# Fitting a nanobody to a DUF488 protein

An aspartate in a tryptophan-rich loop marks this site on a DUF488 family protein from Bacillota. The binder is a nanobody, numbered sequentially along its chain. All structures and binding effects here are computed, not measured.

Target: MDLRIGRVYRDEPAPPGAYRVLVDRLWPRGIRKEDAPWDAWWKDLTPSDALRRWYHQDPEGRWDGFRRRYREELDALGDEVTAPALAACRRYGTVVLLTAARNPDRSHVPVLRQWLIERLGEAAGA

Starting nanobody: EVQLVESGGGVVQPGGSLRLSCVASRIGYAMPQMAWYRQTPGNQRDWLATILLRGPTVYADSVKGRFTVSRDNAKNTVYLQMNSLRPEDTALYYCRDYFGNYWGQGTLVTVSS

This is the structural model for those sequences.
Amino acid sequence: MDLRIGRVYRDEPAPPGAYRVLVDRLWPRGIRKEDAPWDAWWKDLTPSDALRRWYHQDPEGRWDGFRRRYREELDALGDEVTAPALAACRRYGTVVLLTAARNPDRSHVPVLRQWLIERLGEAAGA
Amino acid sequence: EVQLVESGGGVVQPGGSLRLSCVASRIGYAMPQMAWYRQTPGNQRDWLATILLRGPTVYADSVKGRFTVSRDNAKNTVYLQMNSLRPEDTALYYCRDYFGNYWGQGTLVTVSS
């Protein structure tokens, strides 16, 4: 299982058979839905509007709290939201999580990636 | 405005088969991500399958091997072929367009002897 993080607009082509997924809550500027370079949009797995607004009031002071609260939101999601994403990860060998964030390493996407890894590992545990 | 219309539901005996259709009208794009769901009264909707414009279809474990999704892009249509139907497959079946976040009205499938 290979979960990668990439940027909308400037990423290298994914390997054949890779599943490209938009993981931003807002649709990226300048991309029509007809022309989207991704296969799916996982809007429901993104941080809530309330959490995003809370974080942006003090990004430097609230970064640790943001990550913790976002993880709590993910843990609270029901199977009707999470099952399609987990099944896609198991079906595709490579999944690319796409974000328009300028610095993907300082975004919600690493938290989502780690959460997916843990959920996929738990299902595979003996 | 996109409209999704499911059809093909009905009453069938256990072990029987049905084919559902989902026709999209006024859709301005090639339906890059479509899905089938079902719902019984009082319960959350269950995801069944996701079909993409390209790449393998993904199925829920509960229907893998029994249900098959296909598409006819010239008709803007997605199909759900249901075989070996069981009473627990009784539900209202919906298609969904993820990109536009549109849902159909549903078509009822009843599996009963």

Each trial alters the parent, the best design so far.

## Trial 1

Q: What follows from swapping arginine 54 to proline and threonine 57 to serine, in CDR2?

A: Predicted affinity is about unchanged, so the parent stays. Position 54 trades a faint contact with target Asp39 for a backbone hydrogen bond to target Tyr92. Either residue at 57 only grazes target Arg91.

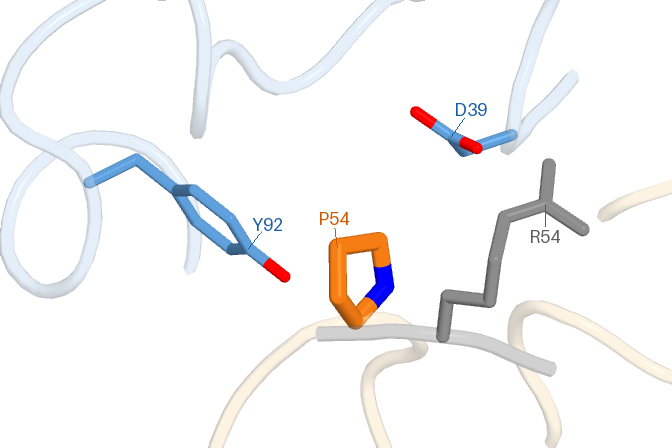
Arginine 54 to proline near target Asp39 and Tyr92, with the old side chain gray, the new orange and the target blue. Only one of the repeated predictions is pictured each time, with dashes for its possible hydrogen bonds; some don't hold up in repeat predictions, and the text doesn't count them.

## Trial 2

Q: What about leucine 53 to arginine in CDR2, with phenylalanine 99 to isoleucine in CDR3?

A: The modelled interaction gets much stronger, and this becomes the parent. Unlike the idle leucine, Arg53 lies against target Asp39 and hydrogen-bonds to the target's Trp38 backbone. Ile99 keeps target Trp27 and adds Lys33 and Ala40. Binder Arg54 also gains a salt bridge to Asp39. Positive charge plausibly suits that aspartate, though neither swap is isolated.

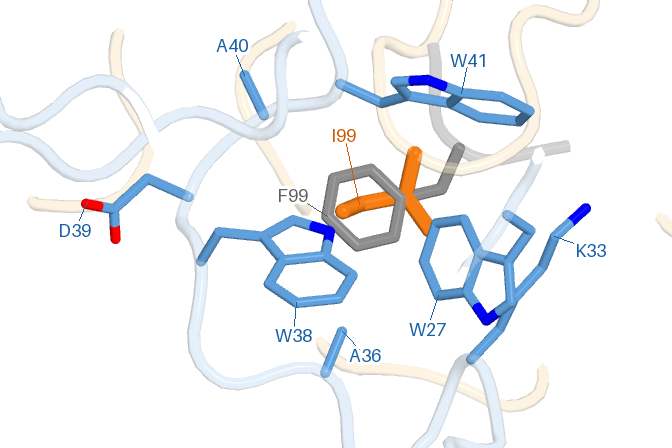
Phenylalanine 99 to isoleucine near target Trp27, Lys33 and Ala40.

## Trial 3

Q: How do proline 32 to threonine, in CDR1, and arginine 53 to glycine fare?

A: The design is predicted to bind worse. Position 32 still just brushes target Asp39. Gly53 makes a backbone hydrogen bond to target Tyr19 but gives up the arginine's hold on Trp38 and Asp39, the likelier cost.

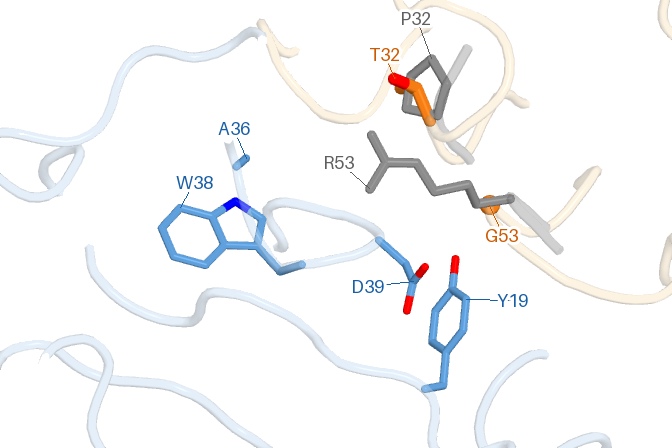
Arginine 53 to glycine and proline 32 to threonine near target Tyr19, Trp38 and Asp39.

## Trial 4

Q: What does alanine 30 to lysine do in CDR1?

A: It is predicted to be advantageous and is carried forward. Neither residue touches the target steadily, so contacts do not explain the gain.

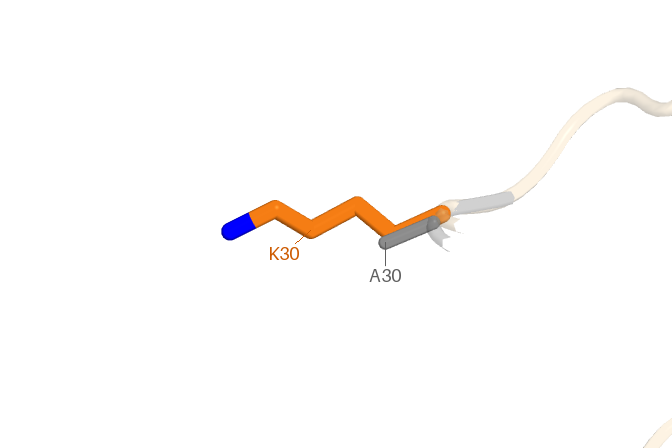
Alanine 30 to lysine, with no target residue close enough to draw.

## Trial 5

Q: What comes of glycine 28 to threonine in CDR1, plus threonine 50 to alanine in CDR2?

A: The pair is predicted to be tolerated, without displacing the parent. Thr28 hydrogen-bonds to target Glu34, while Ala50 drops a marginal contact with target Pro84. Lost packing by binder Gln33 and Leu52 may offset the new bond.

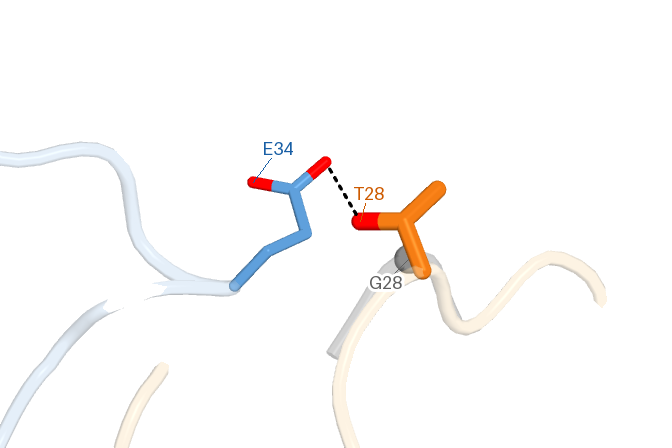
Glycine 28 to threonine beside target Glu34.

## Trial 6

Q: How about valine 58 to serine in CDR2, with isoleucine 99 to phenylalanine?

A: Predicted affinity is far lower. Small, polar Ser58 meets the target helix at Ala83 and Pro84 instead of Ala87 and Arg91. Phe99 adds target Trp38, but binder Tyr98 loses its backbone hydrogen bond to target Trp41, perhaps displaced by the ring.

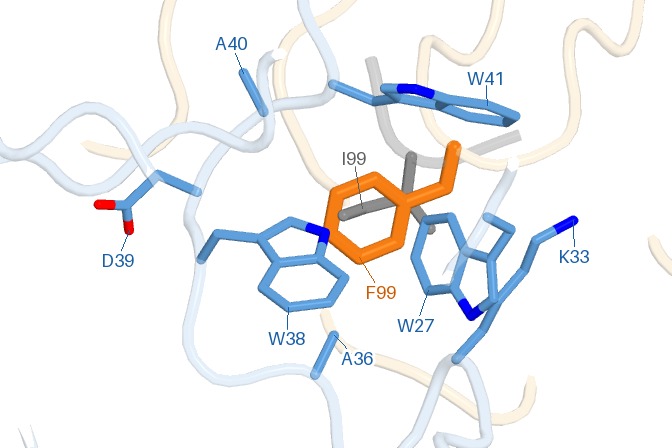
Isoleucine 99 to phenylalanine near target Trp27, Lys33, Trp38 and Ala40.

## Trial 7

Q: In CDR1, what happens with tyrosine 29 to threonine and glutamine 33 to serine?

A: The modelled interaction gets much weaker. Thr29 loses the ring's packing against target Lys33 and Glu34. Ser33 still bonds to the target's Asp39 backbone but seems too short to reach Tyr19 and Ala40.

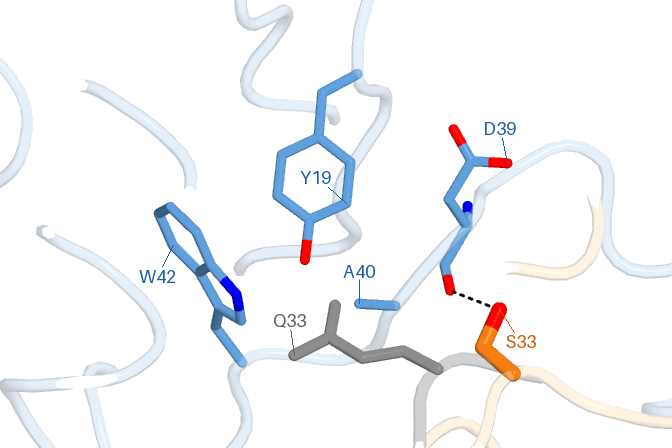
Glutamine 33 to serine near target Tyr19, Asp39 and Ala40.

## Trial 8

Q: What about tyrosine 29 to glutamate, with leucine 52 to glutamine in CDR2?

A: These swaps are predicted to be very damaging. The binder shifts, and Glu29 finds no steady partner. Leu52 sat among target Tyr19, Ala88, Arg91 and Tyr92; glutamine offers only a hydrogen bond to Tyr19, probably a poor exchange for nonpolar packing.

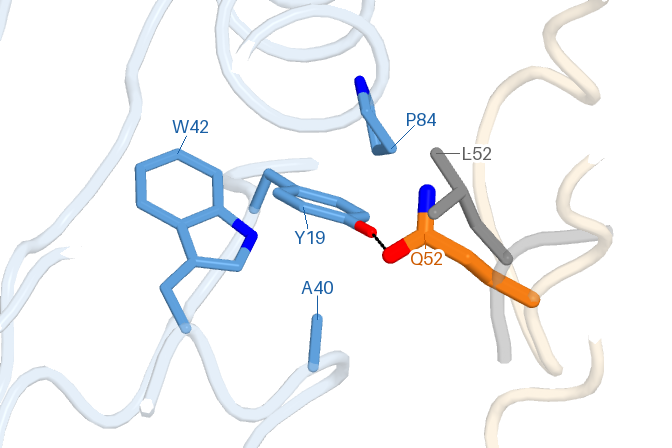
Leucine 52 to glutamine near target Tyr19, with the old binder overlaid on the new pose.

## Trial 9

Q: How do valine 58 to isoleucine and, in CDR3, asparagine 101 to aspartate perform?

A: The nanobody is predicted to bind far worse. Ile58 keeps valine's contacts and adds target Ala88. Asn101 only skimmed the target, whereas Asp101 puts negative charge near target Asp44, making repulsion a reasonable suspect.

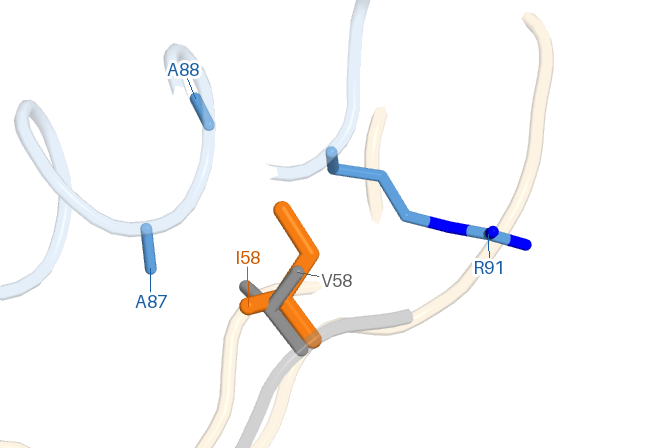
Valine 58 to isoleucine beside target Ala87, Ala88 and Arg91.

## Trial 10

Q: Within CDR3, what follows from tyrosine 98 to isoleucine and isoleucine 99 to tryptophan?

A: Predicted affinity is lower. Tyr98 rested against target Ala40 and Trp42 and paired backbones with Trp41; Ile98 does neither. Trp99 spreads onto target Ala36, Trp38 and Trp41, apparently without compensating.

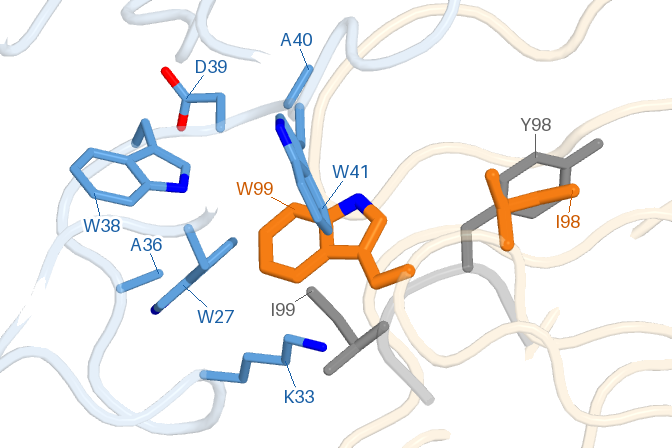
Isoleucine 99 to tryptophan and tyrosine 98 to isoleucine near target Trp38, Ala40 and Trp41, with the old binder overlaid on the new pose.

## Trial 11

Q: What results from arginine 53 to isoleucine with tyrosine 98 to glutamate?

A: The pair is predicted to be severely damaging. The swaps remove side chains that met target Asp39, Ala40 and Trp42, but the binder's placement is too uncertain to describe new contacts.

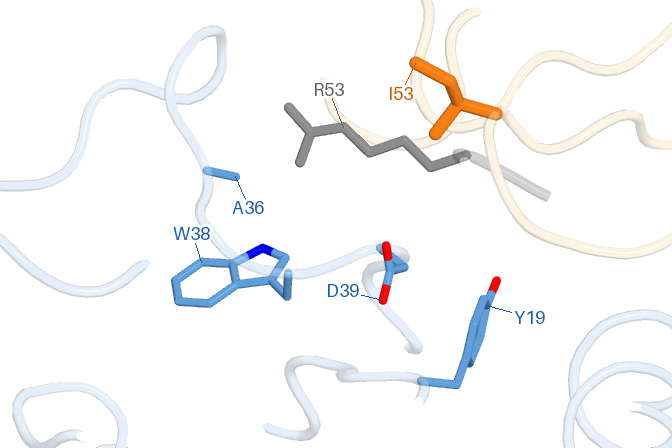
Arginine 53 to isoleucine near target Trp38 and Asp39.

## Trial 12

Q: And tyrosine 98 to glutamate alone?

A: The modelled interaction again gets far weaker. The backbone bond to target Trp41 survives, but packing against Ala40 and Trp42 goes. This suggests the aromatic side chain matters, and that a carboxylate suits this nonpolar surface poorly.

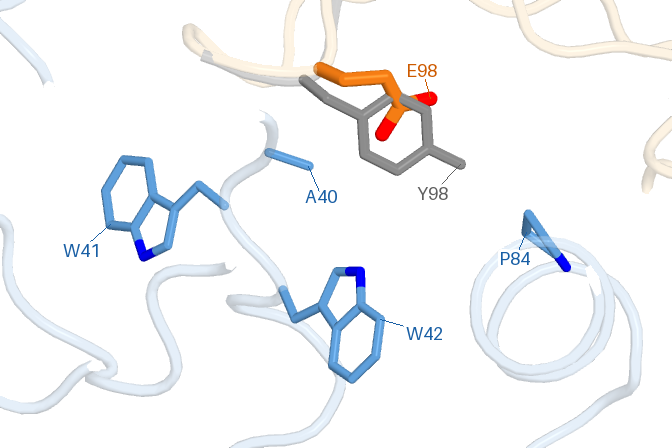
Tyrosine 98 to glutamate near target Ala40, Trp41 and Trp42.

## Trial 13

Q: What does leucine 52 to methionine do?

A: Predicted affinity is much lower. Met52 retains target Tyr19, Ala88 and Tyr92 but loses Arg91, and binder Arg53 slips off target Asp39. Since both residues are hydrophobic, leucine's branched shape probably matters.

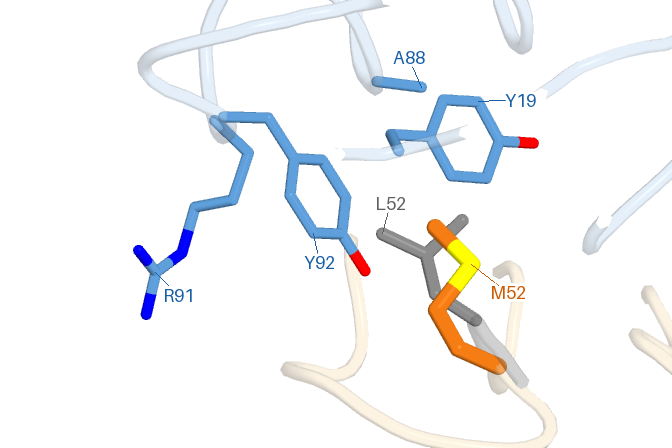
Leucine 52 to methionine among target Tyr19, Ala88, Arg91 and Tyr92.

## Trial 14

Q: How do leucine 52 to lysine and arginine 54 to glutamate fare?

A: This version is predicted to bind worse. Lys52 forms a salt bridge with target Asp39 but keeps only Tyr92 of leucine's partners. Glu54 loses the arginine's bridge to Asp39 and its bond to the target's Ala18 backbone. Relocating the bridge seemingly cannot repay the lost packing.

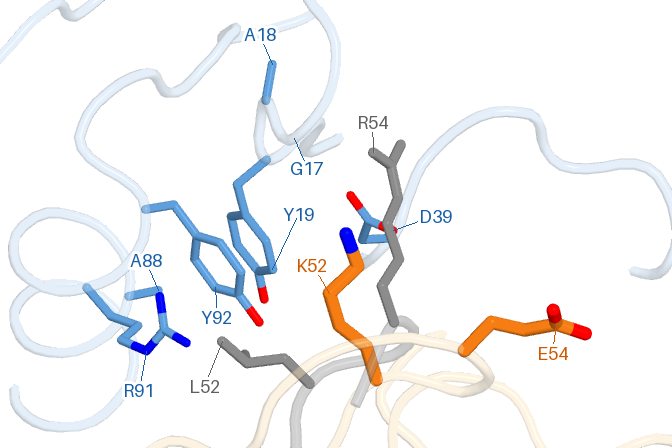
Leucine 52 to lysine and arginine 54 to glutamate near target Ala18, Asp39 and Tyr92.

## Trial 15

Q: In CDR2, what about arginine 53 to leucine with proline 56 to tryptophan?

A: The modelled interaction gets much weaker. Leu53 lets go of target Asp39, and bulky Trp56 leaves target Arg91 for Gly17, Tyr19 and Tyr92. The binder settles differently, breaking the hydrogen bonds from its Gln33 to target Tyr19 and its Tyr98 to target Trp41.

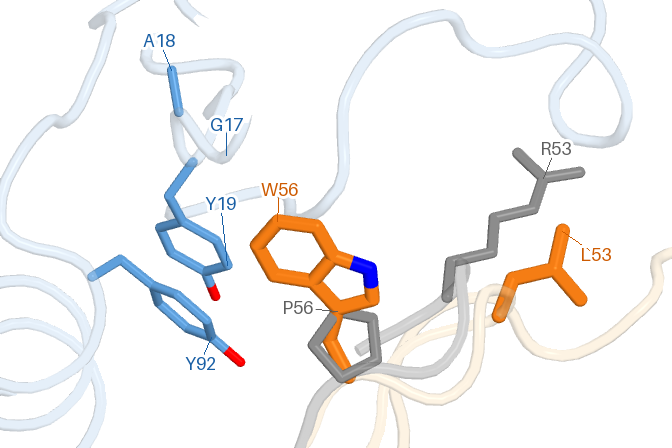
Proline 56 to tryptophan and arginine 53 to leucine near target Gly17, Tyr19 and Tyr92, with the old binder overlaid on the new pose.

## Trial 16

Q: What comes of leucine 52 to serine and proline 56 to asparagine?

A: Together they are predicted to be highly damaging. Asn56 adds a hydrogen bond to target Arg91, but Ser52 merely grazes target Tyr92, probably leaving leucine's niche unfilled.

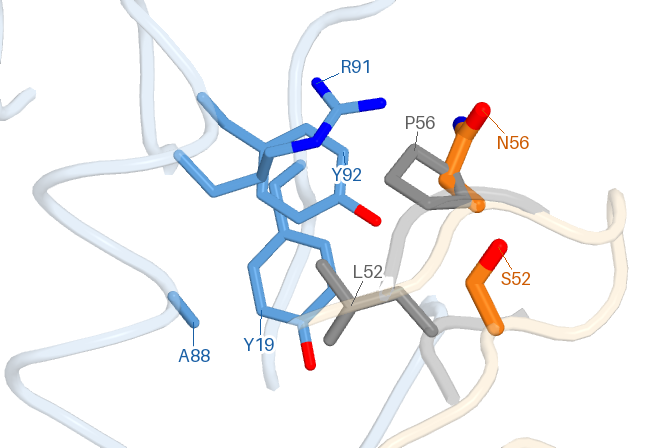
Leucine 52 to serine and proline 56 to asparagine near target Tyr19, Arg91 and Tyr92.

## Trial 17

Q: What happens with arginine 54 to tryptophan and isoleucine 99 to phenylalanine?

A: Predicted affinity is far lower. Trp54 reduces the salt bridge with target Asp39 to a hydrogen bond. Phe99 leaves target Trp27 and Lys33 for Ala36, Trp38 and Asp39. Its recurrence from trial 6 casts suspicion on phenylalanine without isolating it.

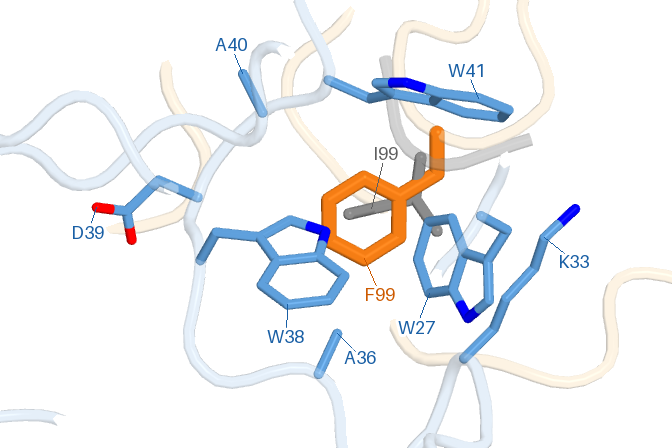
Isoleucine 99 to phenylalanine near target Trp27, Lys33, Trp38 and Asp39.

## Trial 18

Q: How do proline 32 to tyrosine and arginine 54 to histidine perform?

A: The design is predicted to bind better, and both swaps are kept. Tyr32 lies against target Asp39, which proline hardly reached. His54 trades the salt bridge for packing and hydrogen bonding with target Tyr92. Binder Arg26 now pairs with target Glu34, and binder Lys30 bonds to the target's Ala36 backbone, although binder Tyr29 loses its packing. The credit cannot be divided.

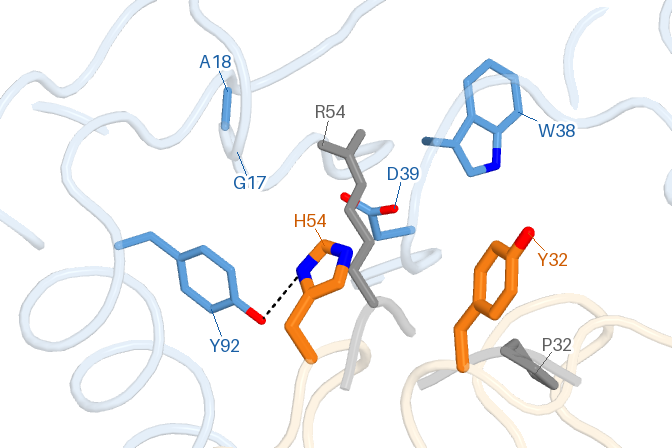
Arginine 54 to histidine and proline 32 to tyrosine near target Asp39 and Tyr92.

## The resulting design

The best design carries Lys30, Tyr32, Arg53, His54 and Ile99. It is predicted to bind far better than the start, with a confidently modelled interface.

Final nanobody: EVQLVESGGGVVQPGGSLRLSCVASRIGYKMYQMAWYRQTPGNQRDWLATILRHGPTVYADSVKGRFTVSRDNAKNTVYLQMNSLRPEDTALYYCRDYIGNYWGQGTLVTVSS

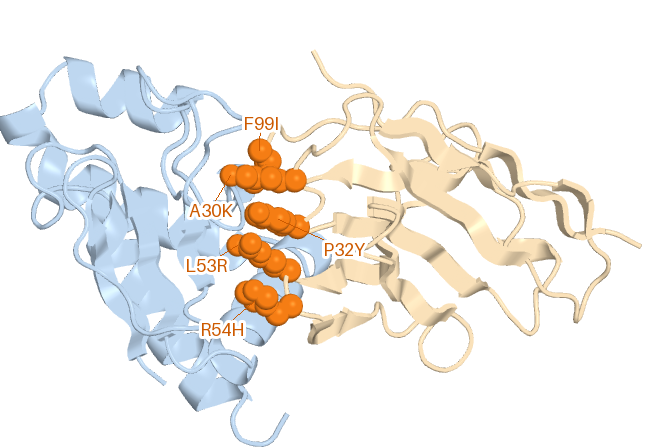
The whole complex, with the target pale blue, the binder pale orange and changed side chains as orange spheres.

## What the target wants

The predictions favor binder Leu52 against target Tyr19, Ala88 and Tyr92, and binder Tyr98 beside target Ala40 and Trp41. Single swaps support both. Paired swaps suggest arginine at 53 and tyrosine at 32 against target Asp39, histidine at 54 against Tyr92, glutamine at 33 reaching Tyr19, and compact isoleucine at 99. Lysine is favored at 30, for unclear reasons. The binder's framework Trp47, along with Pro56 and Val58, provides nonpolar cover along the target helix, while its Arg26 and Arg96 form salt bridges with target Glu34 and Asp44.

The predictions disfavor methionine or polar residues at 52 and glutamate at 98. With less certainty, they also argue against losing Arg53, aromatic rings at 99 and negative charge near target Asp44.